# Fitting a minibinder to a PadR-family surface

How can a small helical protein cover a patch of hydrophobic and small side chains while accommodating the arginine-rich surface around it? That is the problem posed by this site on a PadR N-terminal domain-containing transcription regulator from Gemmatimonadota.

Target: MTDLRLRDFEELVLLSVRLEGDDACGVTIQQVLDLEAGRAVSLGAIYTALDRLARKGLVESWLGEPTPVRGGRRKRHYRITRAGLELLTEVRRTRDRMWHKAGPTGVKQEATR

Starting binder, 79 residues: GDDDDDDDEDKKMVKSLVNLFQIAKEEIKDNGIKLTKKEKEEFKQGFIDELKYENDSPEDIVEAVEELEKTLDEFVKEL

Here is the predicted structure of the unmutated complex.
Amino acid sequence: MTDLRLRDFEELVLLSVRLEGDDACGVTIQQVLDLEAGRAVSLGAIYTALDRLARKGLVESWLGEPTPVRGGRRKRHYRITRAGLELLTEVRRTRDRMWHKAGPTGVKQEATR
Amino acid sequence: GDDDDDDDEDKKMVKSLVNLFQIAKEEIKDNGIKLTKKEKEEFKQGFIDELKYENDSPEDIVEAVEELEKTLDEFVKEL
């Protein structure tokens, strides 16, 4: 039985779901991870991570309705839950605190943007 | 029967992963994505790894891993 803590990869997947709102799916999450995090990950890793997040109550999913524009195809959609957002916020708060305590010598690398 | 259902925890996990694989496969096809041979293997391996990851004693699930791998080998050909 796994605890509710986010692993590094699960955090990135959950962030990707949050970034995409109600339109997140495994393929678009892969694109977000490549584009935003520089992570080339397999679709297998993404879909199984999504399933794990759903079992932890951090995302929810449903099958969308077929649309005439898309030729009637159905897609499984994901969205972040309240619990998922709260956990992301806690993880960020912890990291921000540690970066702040590290002081200027650690912060300069982050400022390149 | 009910006794068979209680003894089928590994089979339920394998079936759940096969269902998830099929969902992912159909989405890949719907987006017109063509996977290389290497990418197909990595796609399959993600589900195999998930089964192994959920267990503390990987040797206890060798038959389930082999069943999952055999099943996914057949379905990945559809990509």

All structures and outcomes here are computed, not measured, so every verdict on binding is a computational prediction. Each variant is built from and compared with the current lead, initially the starting binder.

## 1. D30A + E54R

Problem: What follows from replacing an acid on each of helices 1 and 2?

Solution: The variant is favored by the calculation and becomes the current lead. Binder Ala30 gives up a salt bridge and backbone hydrogen bond to target Arg73. Binder position 54 switches salt-bridge partners from target Arg55 to Asp51, which may compensate, although Arg55's like charge stays close.

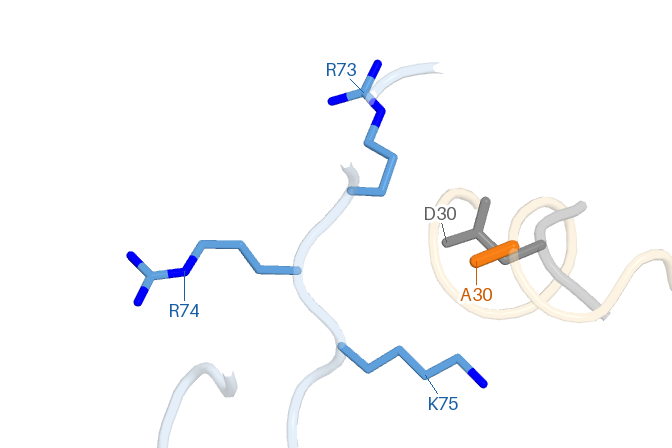
D30A near target Arg73 and Lys75, with the old side chain gray, the new orange and target residues blue. Throughout, dashed lines are the polar contacts of just the one model drawn; some don't hold up in repeat predictions, and the text doesn't count them.

## 2. N31G + F43Y

Problem: How do glycine in helix 1 and tyrosine in helix 2 fare?

Solution: They are predicted to weaken binding greatly. Binder Tyr43 still rests against target Leu43 and Gly44, but binder Gly31 loses asparagine's hydrogen bond to target Lys75. That loss, glycine's flexibility or a poorly accommodated hydroxyl could be responsible.

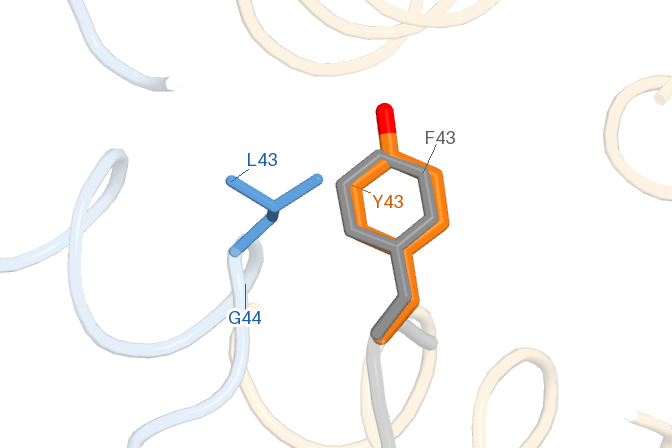
F43Y beside target Leu43 and Gly44.

## 3. I33P + E50K

Problem: What about a loop proline with a charge reversal in helix 2?

Solution: The pair comes out far behind in the prediction, with no reliable placement. In the current lead, Ile33 touches target Val27, and Glu50 forms a salt bridge with target Arg52. Lysine would probably repel that arginine, while proline may distort the loop.

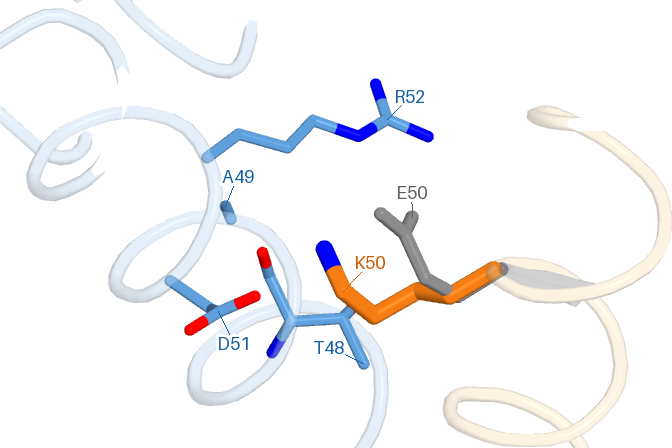
E50K overlaid on the earlier pose, near target Thr48 and Arg52.

## 4. A24T + E27A

Problem: What if one helix 1 side chain grows and another shrinks?

Solution: The calculation strongly disfavors this and leaves the docking uncertain. Binder Ala24 and Glu27 both lie against target Tyr47 in the current lead, with Glu27 hydrogen-bonding to it. Alanine cannot supply that bond, and threonine may crowd the ring.

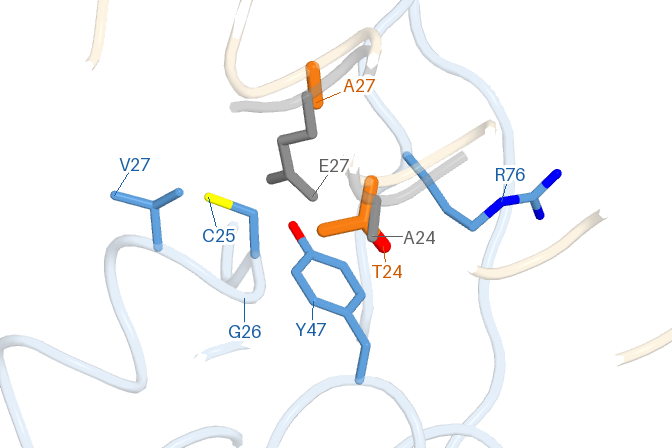
A24T + E27A overlaid on the earlier pose, around target Tyr47.

## 5. E27L + F43M

Problem: How do leucine in helix 1 and methionine in helix 2 compare?

Solution: They are far inferior by the score, and no dependable complex emerges. Binder Leu27 lacks the oxygen needed to bond with target Tyr47. Methionine also replaces the rigid ring that covers target Leu43 and Gly44, so both substitutions may contribute.

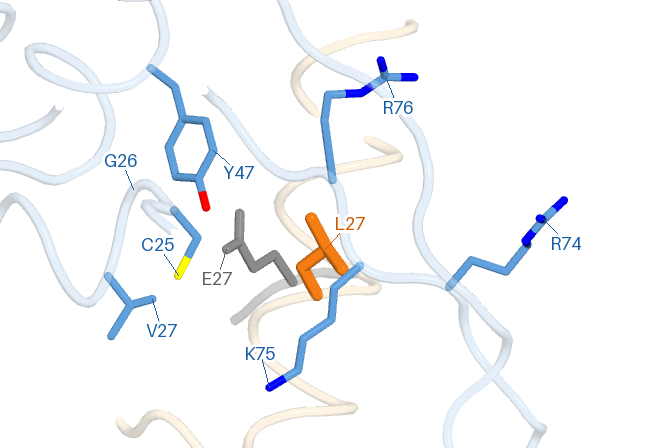
E27L superimposed on the earlier pose, near target Cys25 and Tyr47.

## 6. L20I + E50W

Problem: What does a leucine isomer in helix 1 do alongside tryptophan in helix 2?

Solution: The combination is predicted to be very harmful, with its position unresolved. The current lead's Leu20 meets target Thr48 and Asp51, while its Glu50 pairs with target Arg52. Tryptophan removes that charge and may be too bulky.

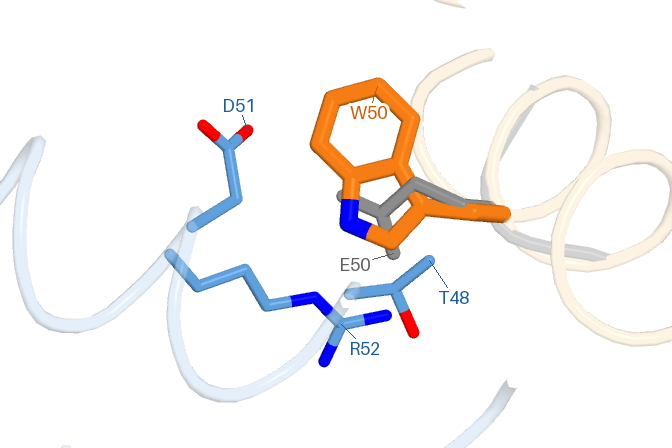
E50W superimposed on the earlier pose, near target Thr48 and Arg52.

## 7. L20I + F43T

Problem: What if the same isoleucine accompanies threonine in helix 2?

Solution: This variant comes out behind in the prediction. Binder Ile20 keeps target Asp51 but exchanges Thr48 for Tyr47. Binder Thr43 still reaches target Leu43 and Gly44, though it probably buries less surface than phenylalanine.

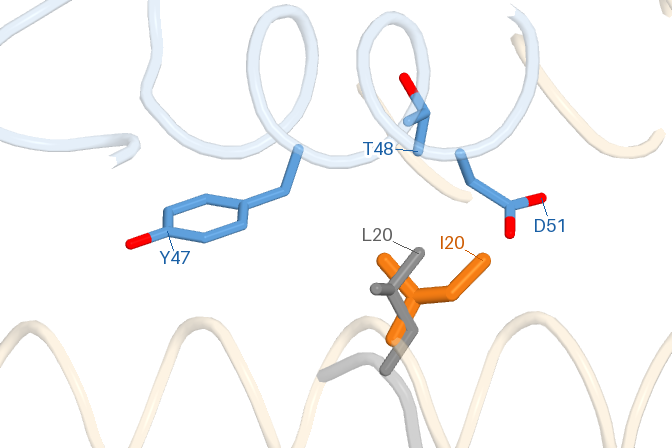
L20I among target Tyr47, Thr48 and Asp51.

## 8. E27L + Y53E

Problem: What happens when helix 1 loses an acid and helix 2 gains one?

Solution: Predicted binding weakens sharply, without a trustworthy arrangement. Binder Tyr53 only grazes target Arg7 and Arg52 in the current lead, so suspicion falls more on removing the hydrogen bond to target Tyr47, although neither substitution is isolated.

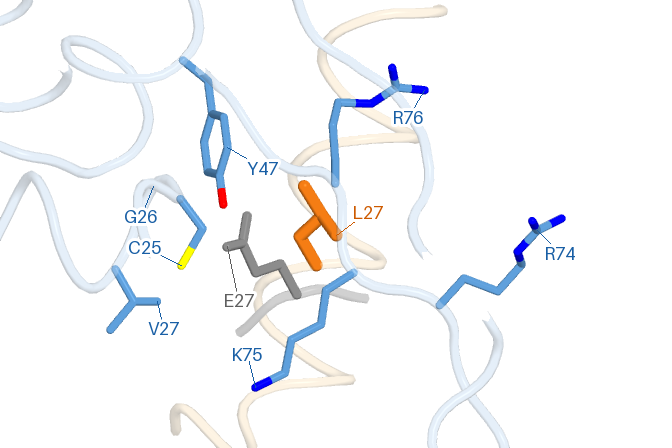
E27L near target Cys25, Tyr47 and Arg76.

## 9. I23M + K29L

Problem: How do methionine and leucine perform in helix 1?

Solution: They are predicted to strengthen binding, and both enter the current lead. Binder Met23 retains contact with target Arg76. Unlike the lysine it replaces, binder Leu29 settles against target Arg70 and Arg73, plausibly using their hydrocarbon stems. Binder Glu27 also gains a hydrogen bond to the target's Gly26 backbone, and binder Asn31 gains packing against target Val27 and Lys75.

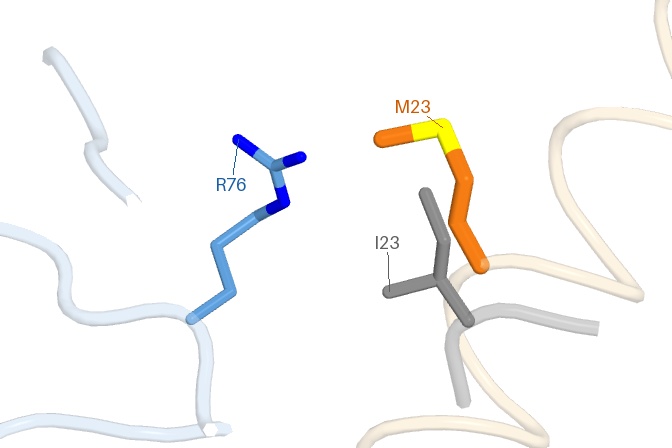
I23M beside target Arg76.

## 10. L20M + E50Q

Problem: What is the effect of a size-conserving substitution on each helix?

Solution: The pair is heavily disfavored by the calculation. Binder Met20 shifts from target Thr48 to Tyr47, and the binder's neutral Gln50 touches target Arg52 without a salt bridge. Binder Arg54 also loses its bridge to target Asp51, suggesting that charge pairing matters here.

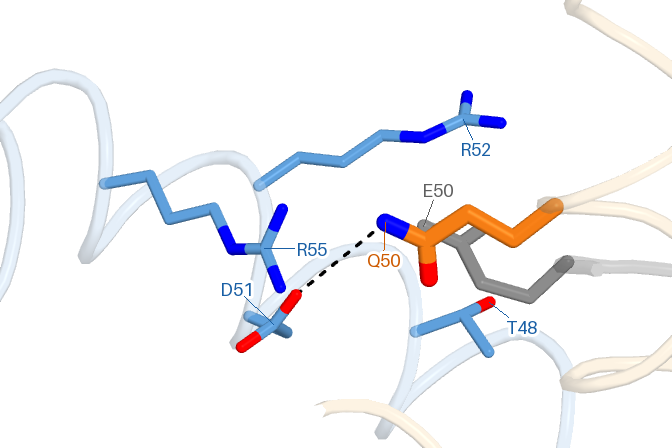
E50Q near target Asp51, Arg52 and Arg55.

## 11. E27R + L29K

Problem: How does helix 1 respond to added positive charge?

Solution: The variant falls far behind in the prediction and cannot be placed reliably. It removes the carboxylate that bonds to target Gly26 and Tyr47, and the leucine beside target Arg70 and Arg73. Repulsion from this basic region is plausible.

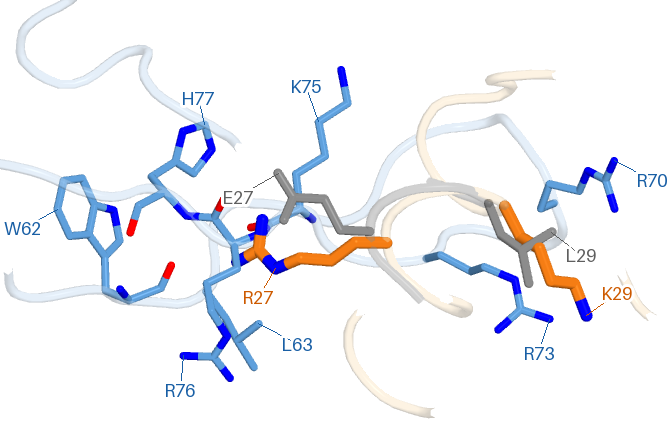
E27R + L29K laid onto the earlier pose, near target Arg70, Arg73 and Arg76.

## 12. A24P + E27I

Problem: What do proline and isoleucine bring to helix 1?

Solution: They are predicted to be severely harmful, leaving no convincing binding geometry. Binder Pro24 may kink the helix where alanine meets target Tyr47, and the side chain of binder Ile27 cannot reproduce glutamate's hydrogen bonds.

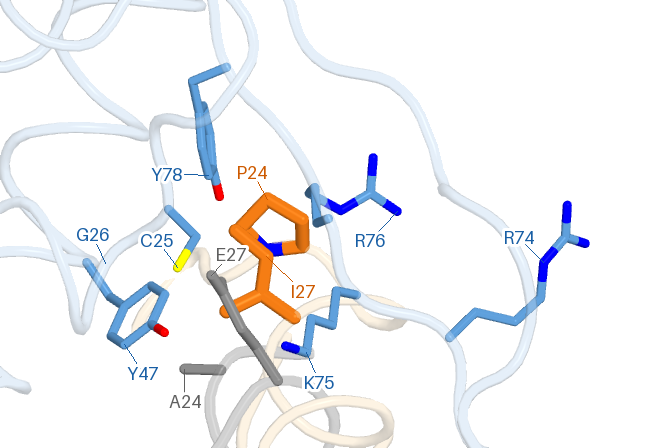
A24P + E27I laid onto the earlier pose, near target Gly26 and Tyr47.

## 13. E27M + I33V

Problem: How does methionine in helix 1 combine with a smaller loop residue?

Solution: The result is much inferior by the score. Binder Val33 preserves contact with target Val27. Binder Met27 lies against target Tyr47, Lys75 and Arg76 but loses the hydrogen bonds, suggesting that packing alone is insufficient there.

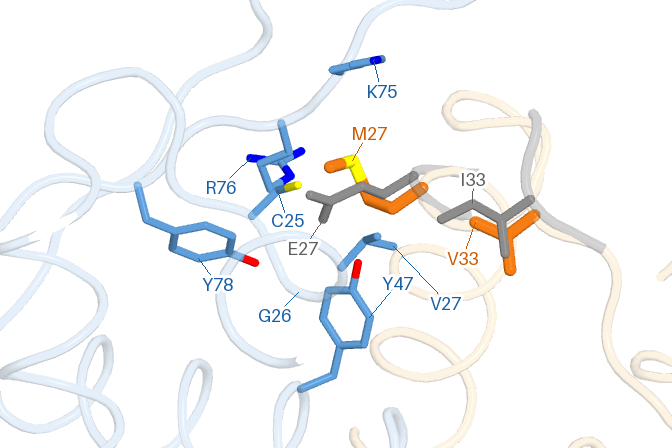
E27M + I33V near target Val27, Tyr47 and Arg76.

## 14. A24G + L29Q

Problem: What comes of putting glycine and glutamine into helix 1?

Solution: Binding is predicted to weaken. Binder Gly24 only brushes target Tyr47, and binder Gln29 keeps target Arg73 but loses Arg70. The salt bridge from binder Glu26 to target Arg73 also disappears. Thinner packing and a more flexible helix may both contribute.

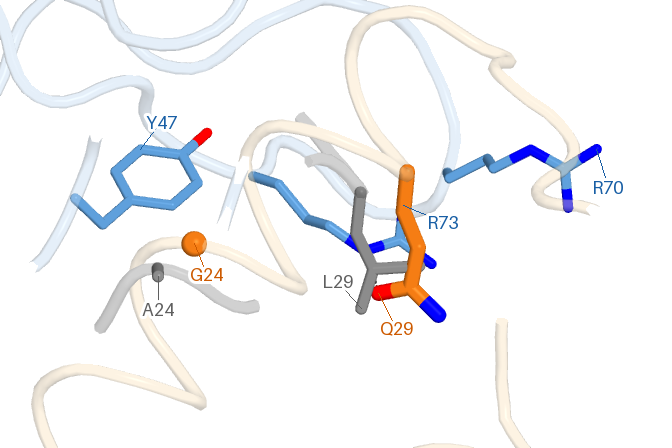
A24G + L29Q with target Tyr47, Arg70 and Arg73.

## 15. I28F + G46S

Problem: What happens when a residue on each helix grows?

Solution: The calculation strongly disfavors the variant. Binder Phe28 touches target Tyr47 as well as Leu43, and binder Ser46 adds hydrogen bonds to target Ser42 and the Ala45 backbone. However, binder Glu27 loses target Cys25 and Gly26, and binder Asn31 loses target Val27. The extra bulk may displace helix 1.

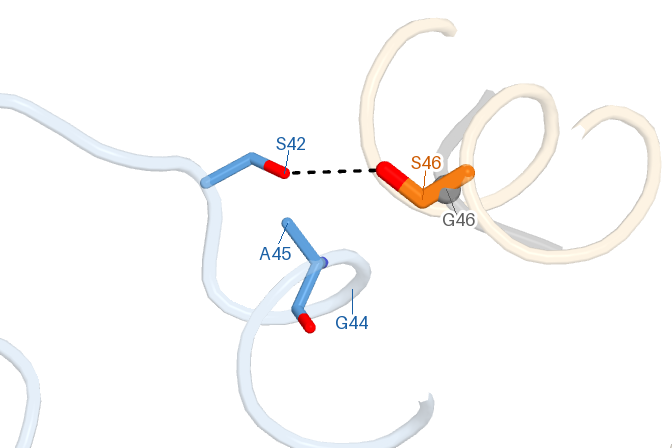
G46S beside target Ser42, Gly44 and Ala45.

## 16. E27D + N31H

Problem: How do a shorter acid and a histidine fare in helix 1?

Solution: They come out ahead in the prediction and join the current lead. Binder Asp27 keeps the hydrogen bond to target Tyr47 and changes backbone partners from target Gly26 to Arg76. Binder His31 loses the hydrogen bond to target Lys75 but packs against Cys25 as well as Val27 and Lys75. Together they may fit more snugly, since binder Ile28 now reaches target Tyr47.

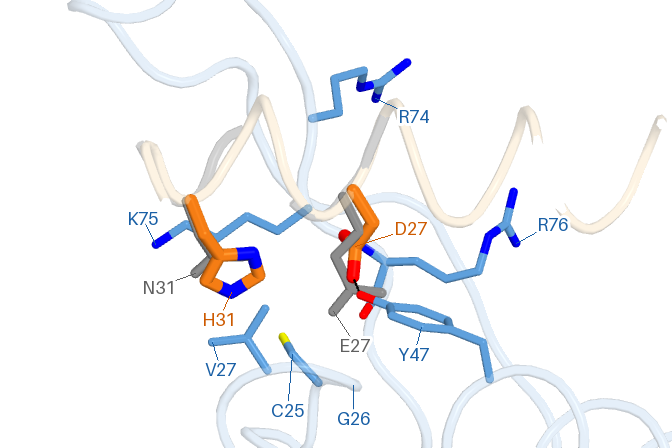
E27D + N31H among target Cys25, Tyr47, Lys75 and Arg76.

## 17. L29F + F47E

Problem: What if helix 1 gains a ring while helix 2 trades one for an acid?

Solution: This is predicted to weaken binding greatly, with no well-defined complex. The current lead's Leu29 touches target Arg73, and its Phe47 covers target Gly44 and Thr48. Burying glutamate there is probably costly, although binder Phe29 could also interfere.

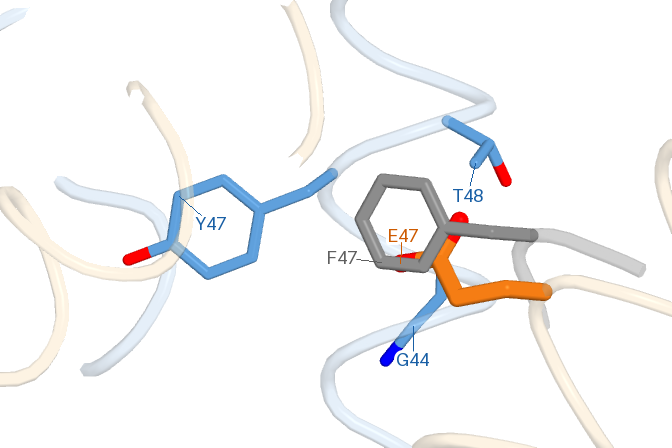
F47E overlaid on the earlier pose, near target Gly44, Tyr47 and Thr48.

## What this target wants

The best design is variant 16, carrying I23M + E27D + K29L + D30A + N31H + E54R. It is far superior to the start by the score, and its interface is predicted with confidence.

Final sequence: GDDDDDDDEDKKMVKSLVNLFQMAKEDILAHGIKLTKKEKEEFKQGFIDELKYRNDSPEDIVEAVEELEKTLDEFVKEL

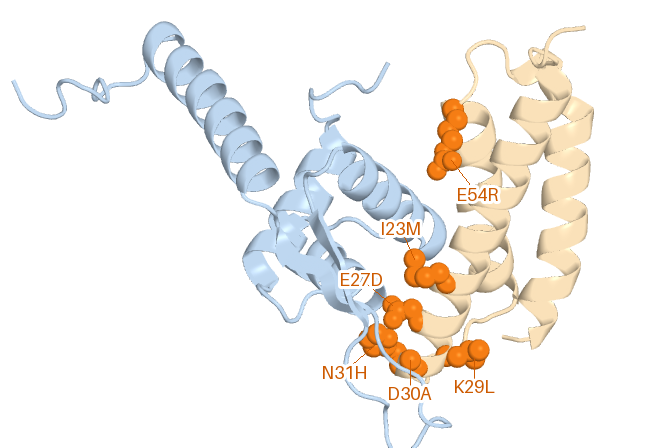
The final complex, with the target pale blue, the binder pale orange and side chains changed from the start as orange spheres.

Because the substitutions come in pairs, individual preferences remain inferences. Most consistently, the predictions favor an acid at binder position 27, hydrogen-bonded to target Tyr47 and nearby backbone. They also favor binder Glu50 facing target Arg52 and Arg55, with binder Arg54 facing target Asp51.

For packing, the favored binder places Leu20, small Ala24, Ile28, Phe43 and Phe47 against the target helix spanning Leu43 to Asp51. Its nonpolar Met23, Leu29 and Ala30 meet the target's basic Arg73 to Arg76 stretch, while its His31 and Ile33 cover target Val27.

On the binder, the predictions argue against removing the acids at 27 or 50, putting charge at 47, enlarging 28 and 46 together, or introducing glycine or proline at the interface.